Reworking a Minibinder Against a Phosphoglycerate Mutase, One Variant at a Time

The target is the 2,3-bisphosphoglycerate-dependent phosphoglycerate mutase of Leuconostoc, an enzyme of glycolysis that interconverts 3-phosphoglycerate and 2-phosphoglycerate. The binder is a minibinder, a small helical protein of 63 residues. The structures and binding effects described here were all computed, not measured, and would need experiments to confirm them.

Target sequence: MKLYVVRHGQTIFNTLNKVQGWADTPLTKKGEKDGQEAGKRLKNVAFDVAFSSDTSRAMHTAEYILAENIHEHTKLQITPEWREYFFGSFEGGSNDVMWGAVAKEFGVAKGTPDAIAAEVQDMTAIMNKIYEVDPQHLGENATHFWQRIDAALEKLLMTQKADANVLLVTHGQLIGNLAQHYGHFIGAERPKNGAVAVFNLDGDGLQVELFNDVDTVF

Starting binder sequence: MSEKDILLTPEEKEKFVQALLKQLKSEEDKKILTDYYLKNRKKGNPIKISRGISRRGYNEIVK

This is the structural model for those sequences.
Amino acid sequence: MKLYVVRHGQTIFNTLNKVQGWADTPLTKKGEKDGQEAGKRLKNVAFDVAFSSDTSRAMHTAEYILAENIHEHTKLQITPEWREYFFGSFEGGSNDVMWGAVAKEFGVAKGTPDAIAAEVQDMTAIMNKIYEVDPQHLGENATHFWQRIDAALEKLLMTQKADANVLLVTHGQLIGNLAQHYGHFIGAERPKNGAVAVFNLDGDGLQVELFNDVDTVF
Amino acid sequence: MSEKDILLTPEEKEKFVQALLKQLKSEEDKKILTDYYLKNRKKGNPIKISRGISRRGYNEIVK
Repeated sequence: MKLYVVRHGQTIFNTLNKVQGWADTPLTKKGEKDGQEAGKRLKNVAFDVAFSSDTSRAMHTAEYILAENIHEHTKLQITPEWREYFFGSFEGGSNDVMWGAVAKEFGVAKGTPDAIAAEVQDMTAIMNKIYEVDPQHLGENATHFWQRIDAALEKLLMTQKADANVLLVTHGQLIGNLAQHYGHFIGAERPKNGAVAVFNLDGDGLQVELFNDVDTVF
Repeated sequence: MSEKDILLTPEEKEKFVQALLKQLKSEEDKKILTDYYLKNRKKGNPIKISRGISRRGYNEIVK
């Protein structure tokens, strides 16, 4: 099957550089446009099924995408399995503080998620480090994150036909984690808001066809 | 992994929204946040904007 995976549009917390995993804020005006523009690029794809996380930012982005589609509207299925990583006590705090703490633990000079990912090249280690540096250990660890993503991918394989086109609207860390961990995609960075990734998923695994794309008309 | 959502009072939720409004630069984004908050409060809907936020994260925002 072919997964068309979209990062939700820009949100209030994105503009303020706040940690946003399970914390949820509305799309900005630009964020609404991100969804509309992604929908225009995807308008000719006949989706057999559409999913989003149960966050407002993902659900609303998915609605904007489906509203632009020329084919009969597929009903949006909303599920918590596609939630972003849960950052624990960092939720709502500064991204610079959280990623700075993580970078320090790895000895990475630049405290950004992309710099840390490029140096460490192990999303499991990065997620576990976020859990470790959380003084309250409230977040999910990598094991819990992979268990819910594995379950979600298994459901797709069991329920969708081999040639299905699937829309999935989800989150930046999750999309980067899919590409790097399952797709073995070297140099994966967090995708832009409204960017499209295309994955091929079958019984042999997941393969990256396209990543972090804001230009392709499908 | 327990979901430990903090319980914010109505006053704490309003303070949270007001603090975000002060940090925003775009008048369009301020209107979006204000309309979202008022719509959910007035209808008795849970205010999802504080969902998943930690006490530490709340305190950092309202500083």

The site on the target combines greasy and charged features. A helix offers Ile12, Phe13 and Leu16, and the loop after it runs from Lys18 through Trp22 and Pro26 to Thr28, with Lys29 just beyond. To one side lie Asp54 and Arg83, of opposite charge. A further loop, from Phe86 to Ser94, presents much of its backbone. In the starting model, the binder's Leu20 and Leu24 met the greasy helix, Asp29 and Ile32 sat near Thr28, Arg51 paired with Asp54, and Ser54 and Ile61 reached the Phe86 to Ser94 loop. This design was the first reference.

The first variant had phenylalanine in place of Leu24, in the loop after the binder's first helix. It brought a large predicted loss, and the reference stayed as it was. Leu24 had rested against the target's Ile12 and Leu16; with phenylalanine the model no longer settled on a dependable placement for the binder. Both side chains are greasy, so the likelier problem is size: the bulkier ring may not fit where leucine did.

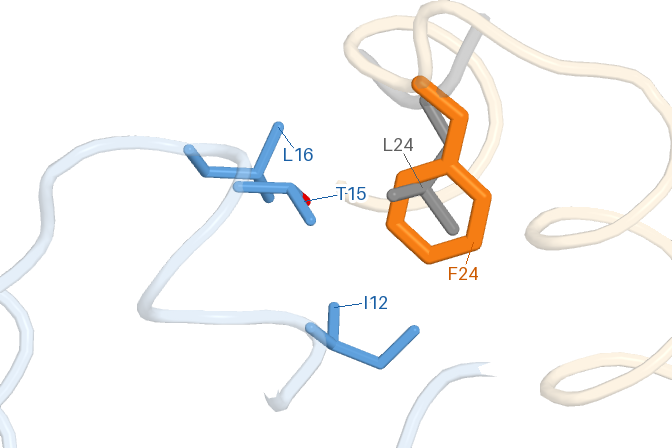
Phenylalanine in place of Leu24 (new side chain orange, old one gray), with the target's Ile12, Thr15 and Leu16 in blue. The close-ups each come from a single predicted structure, whose polar contacts are dashed; a bond that most other predictions lack is treated as absent in the text.

The next variant made three swaps: phenylalanine in place of Leu20 in helix 1, leucine in place of Ile53 in a loop, and valine in place of Ile61 in helix 4. Together they were computed to be strongly unfavorable, and the reference was kept. Leu20 had touched the target's Phe13, Ile53 had touched Gly92, and Ile61 had touched both. No reliable placement was found for the variant. All three replacements are still greasy, which suggests that side-chain size and shape matter here, but the trial cannot show which swap did the harm.

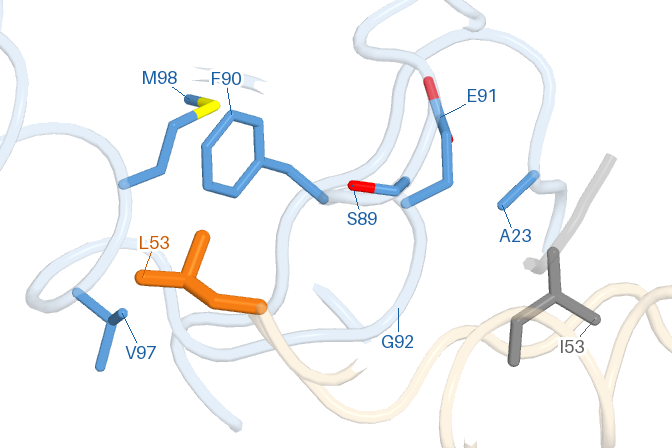
Leucine in place of Ile53, with the variant laid onto the earlier design's pose, near the target's Ala23, Ser89, Phe90, Glu91 and Gly92.

Arginine in place of Ser54, in the loop before helix 4, came next. The modelled interaction was essentially unchanged, so the reference was not replaced. The serine side chain had hydrogen-bonded to the backbone of the target's Ser89 and Glu91. Arginine gave up those bonds and lay against Phe86 and Leu138 instead. Its longer side chain probably made up in new contacts for what the serine had supplied.

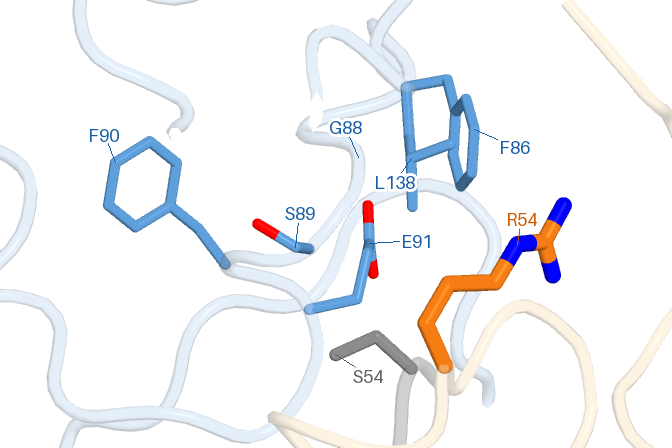
Arginine in place of Ser54, with the target's Phe86, Ser89, Glu91 and Leu138 among the residues drawn.

In helix 2, a variant placed glycine in place of Asp29. This was a large predicted loss, and the aspartate stayed in the reference. Asp29 had sat against the target's Thr28, whereas glycine came only marginally near Ile12. Small new contacts from Met1 to Trp22 and from Ile32 to Pro26 did not rescue it. Glycine has no side chain with which to replace the lost contact, which probably contributed.

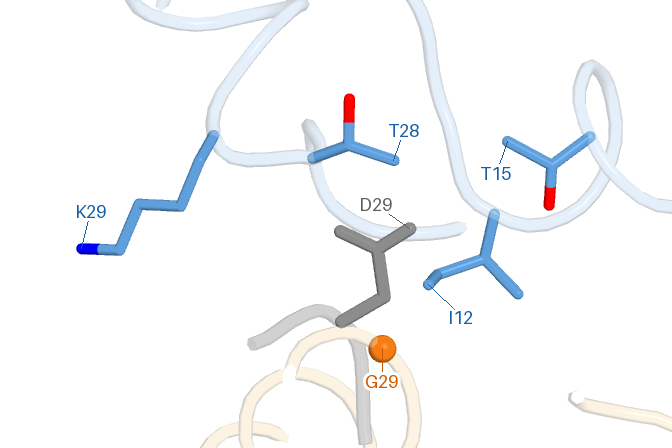
Glycine in place of Asp29, with the target's Ile12, Thr15, Thr28 and Lys29.

Further along the same helix, glutamate was tried in place of Tyr36. The modelled interface improved, and this variant became the reference. The contacts do not explain why: tyrosine had rested against the target's Pro26, and glutamate did too. As this was the only swap, the predicted gain does belong to it, even though its cause remains open.

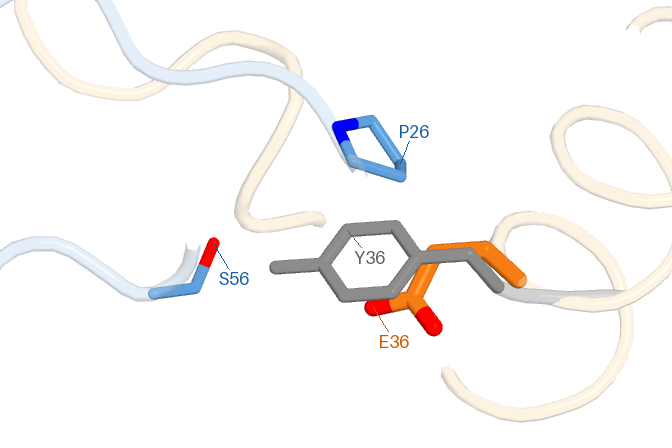
Glutamate in place of Tyr36, with the target's Pro26 and Ser56.

A triple variant followed, with aspartate in place of Glu28, valine in place of Ile49 and phenylalanine in place of Arg51. It was predicted to bind less well than the reference, which was retained. Glu28 had lain along the target's Lys29, but the shorter aspartate hardly reached it. Ile49 had touched Pro26, and valine held no lasting contact. Arg51 had formed a salt bridge with Asp54, despite having the like-charged Arg83 nearby; phenylalanine only brushed Ala23 and Asp24. The loss of a positive charge opposite Asp54 is a plausible contributor, though the three swaps were not separated.

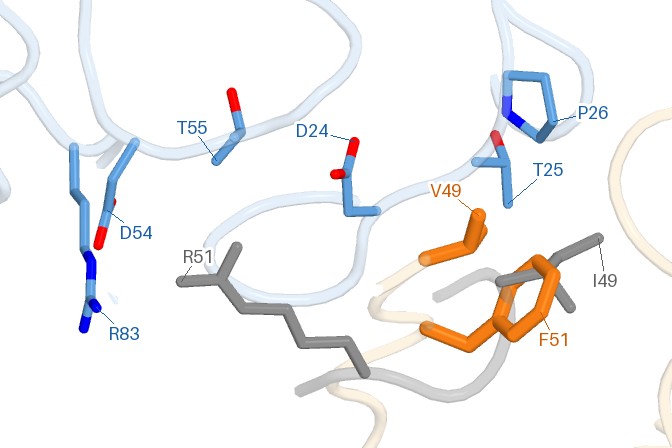
Phenylalanine in place of Arg51 and valine in place of Ile49, with the target's Asp24, Pro26, Asp54 and Arg83 among the residues drawn.

Two swaps came next: lysine in place of Glu3, near the start of the chain, and glutamine in place of Ile61 in helix 4. The modelled interface deteriorated, and the reference did not change. Residue 3 had no lasting contact with the target in either version. Ile61 had covered the target's Phe13 and Gly92; glutamine turned to Lys18, with a hydrogen bond there and another to the backbone of Gly92. More hydrogen bonds therefore did not mean a better prediction. Losing a greasy contact with Phe13 may have cost more than they returned, but the double swap leaves this uncertain.

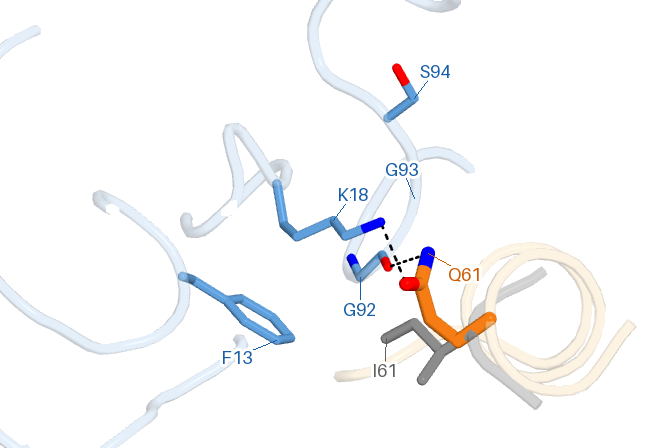
Glutamine in place of Ile61, with the target's Phe13, Lys18, Gly92, Gly93 and Ser94.

Another pair put histidine in place of Lys48 in helix 3 and threonine in place of Gly57 in helix 4. It was computed to be unfavorable, so the reference carried on. Histidine made a fuller contact with the target's Asp24 than lysine had, and threonine gained a side-chain hydrogen bond to the backbone of Ser89 and a contact with Gly92. Yet the whole binder shifted, and Phe16 lost its contact with Phe13, while Asp29 lost a hydrogen bond to the backbone of Lys29. The added bulk at position 57 may have pushed the binder away, though either swap could be involved.

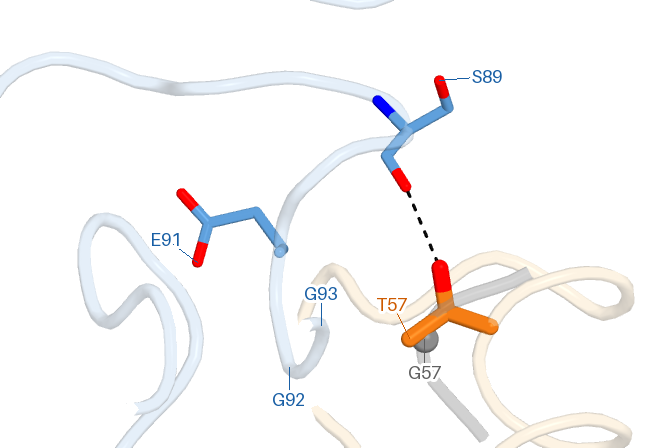
Threonine in place of Gly57, with the target's Ser89, Glu91, Gly92 and Gly93.

A single swap then set glutamate in place of Leu38, towards the end of helix 2. No real change in affinity was expected, and leucine stayed in the reference. Neither side chain had a lasting contact with the target, which fits the flat result.

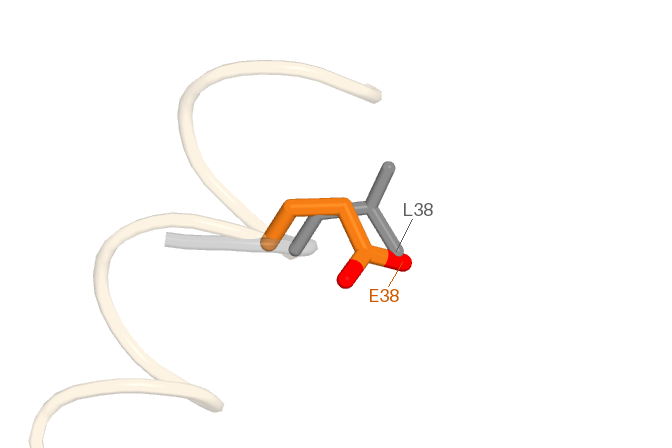
Glutamate in place of Leu38, with no target residue close enough to be drawn.

Position 29 was revisited with arginine in place of Asp29. The predicted loss was again large, and the reference kept its aspartate. In this reference Asp29 touched the target's Thr28 and hydrogen-bonded to the backbone of Lys29. With arginine, no trustworthy placement emerged. Like glycine, arginine lacks the negative charge that probably suits a spot beside Lys29.

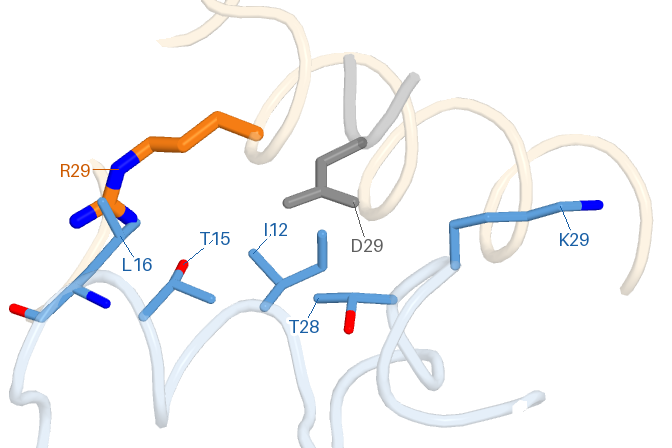
Arginine in place of Asp29, with the variant laid onto the earlier design's pose, near the target's Ile12, Leu16, Thr28 and Lys29.

The next variant paired tyrosine in place of Phe16, in helix 1, with glutamine in place of Ile32, in helix 2. Together they were expected to enhance affinity, and both entered the reference. Tyr16 had a weaker contact with the target's Phe13 than phenylalanine had. Gln32 stayed against Thr28 and Lys29 and added hydrogen bonds to the backbone of Leu27 and to the target's own Glu32. Elsewhere, Ile61 gained a contact with Lys18, while Asp29 lost its hydrogen bond to Lys29. With contacts both won and lost, the source of the gain is unsettled.

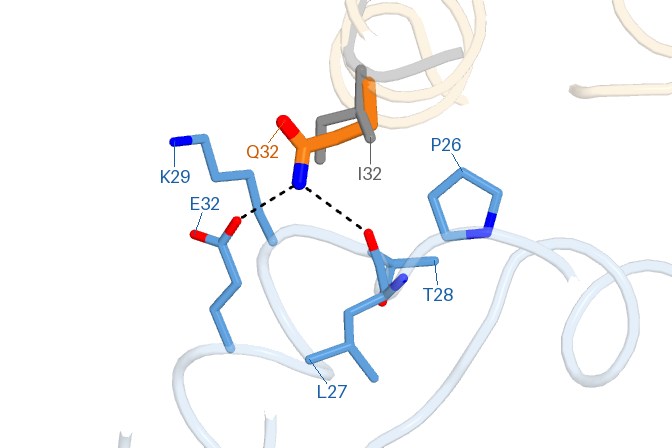
Glutamine in place of Ile32, with the target's Pro26, Leu27, Thr28, Lys29 and Glu32.

Three swaps were then combined: tryptophan in place of Gln23 in helix 1, threonine in place of Ser54, and threonine in place of Arg56 in helix 4. The result was a large predicted loss, and none was adopted. Gln23 had touched the target's Leu16 and hydrogen-bonded to Lys18, Ser54 had bonded to the backbone of Ser89 and Glu91, and Arg56 had only grazed the surface around Ser89. The variant had no dependable placement. Tryptophan's bulk is one plausible cause, but the swaps cannot be told apart.

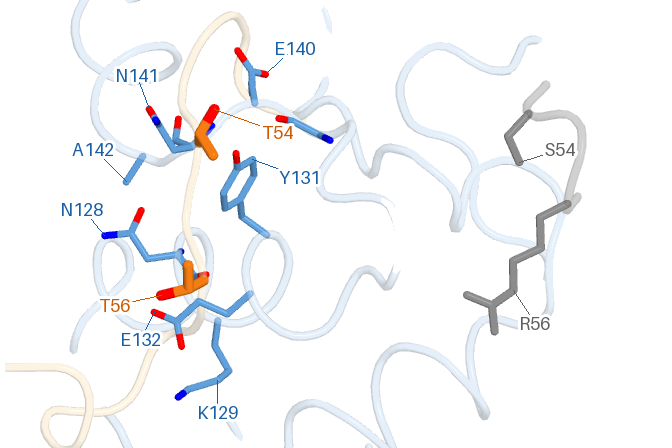
Threonine in place of Ser54 and of Arg56, with the variant laid onto the earlier design's pose and the target's Asn128, Lys129, Tyr131 and Glu132 among the residues drawn.

Another triple variant held arginine in place of Glu28, valine in place of Ile53 and alanine in place of Ile61. It was computed to be far less favorable than the reference, which remained in force. Glu28 had lain against the target's Lys29, Ile53 had made light contacts around Gly92, and Ile61 had covered Phe13, Lys18 and Gly92. The model again failed to place the binder reliably. Arginine would set a positive charge near Lys29, a likely source of repulsion, but its share of the loss is unknown.

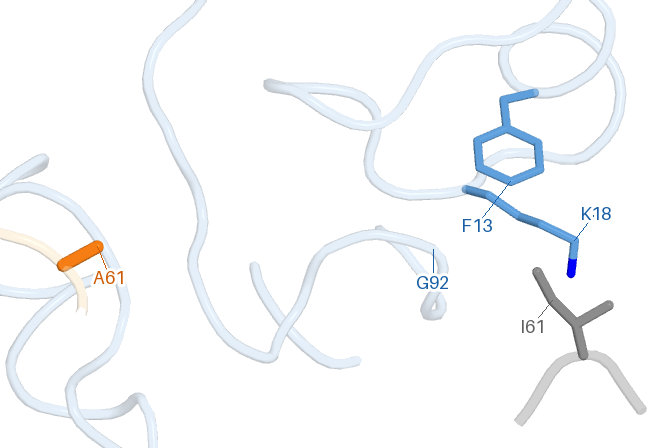
Alanine in place of Ile61, with the variant laid onto the earlier design's pose, near the target's Phe13, Lys18 and Gly92.

A further variant had isoleucine in place of Lys13, glutamate in place of Lys25 and isoleucine in place of Gln32. This set gave a predicted gain and became the reference. Positions 13 and 25 had no lasting contact with the target before or after. Ile32 lost glutamine's hydrogen bonds but touched the target's Pro26 as well as Thr28 and Lys29, and Leu20 gained a contact with Lys18. Since the opposite swap at position 32 had also been part of an improvement, the contacts do not show where this gain came from.

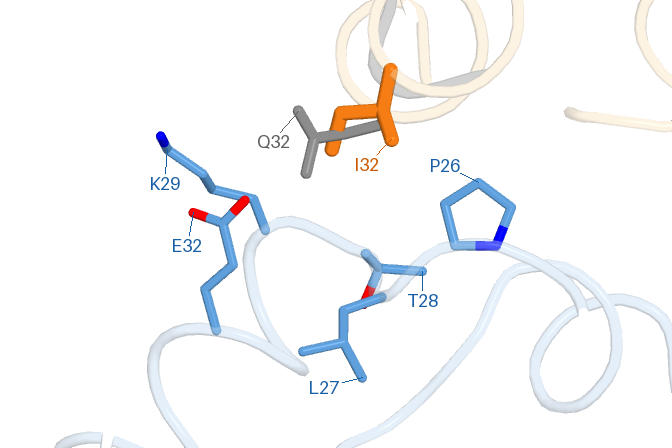
Isoleucine in place of Gln32, with the target's Pro26, Leu27, Thr28, Lys29 and Glu32.

In helix 3, glutamine was placed in place of Ile47. The modelled interaction got stronger, and the swap was carried into the reference. Residue 47 had no lasting contact with the target in either form. Near the start of the chain, Lys4 took over from Met1 in touching the target's Trp22, but nothing ties that change to the swap. The contacts leave this gain unexplained.

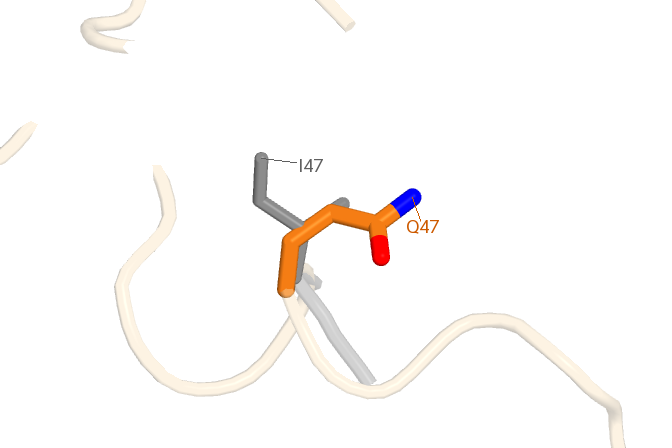
Glutamine in place of Ile47, with no target residue close enough to be drawn.

That variant was the best design overall, with a large predicted gain over the starting binder. It differs from the start at five positions: Ile13, Tyr16, Glu25, Glu36 and Gln47. Position 32 is isoleucine, as it was at the outset.

Final binder sequence: MSEKDILLTPEEIEKYVQALLKQLESEEDKKILTDEYLKNRKKGNPQKISRGISRRGYNEIVK

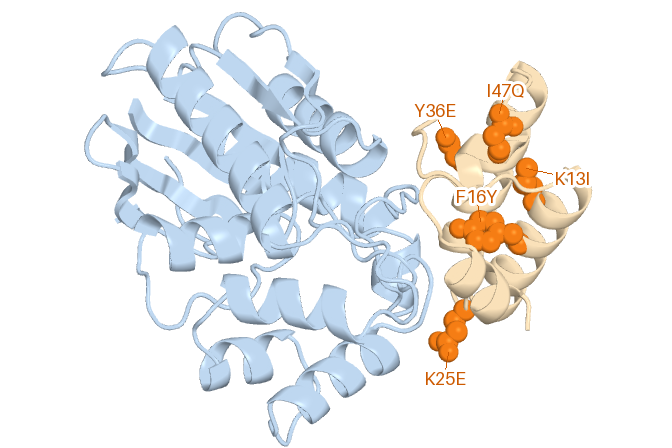
The whole final complex, with the target in pale blue, the binder in pale orange, and the side chains that differ from the start as orange spheres.

Taken together, the predictions favor a binder that meets the target's Ile12, Phe13 and Leu16 with well-fitted greasy side chains. Leucine at position 24 has the clearest support, because phenylalanine alone there brought a large predicted loss. Leu20, Ile53 and Ile61 also look worth keeping, although their replacements were tested only in combinations. Beside Lys29, position 29 calls for aspartate: glycine and arginine each failed on their own. Glu28 seems to suit the same lysine, with less certainty. Position 36 favors glutamate over tyrosine, while position 32 appeared in improved designs as either glutamine or isoleucine.

At the other side of the site, Arg51 offers a positive charge to Asp54 and is best kept, though its replacement was never isolated. Position 54 accepted serine or arginine about equally. Gln23 and Gly57 are sensible to leave alone, as bulkier residues there came only in losing combinations. Away from the contacts, position 47 favored glutamine, while position 38 seemed indifferent. The main things to avoid are positive charge beside Lys29, bulkier side chains against the greasy helix, and the assumption that an added hydrogen bond will make up for a lost greasy contact.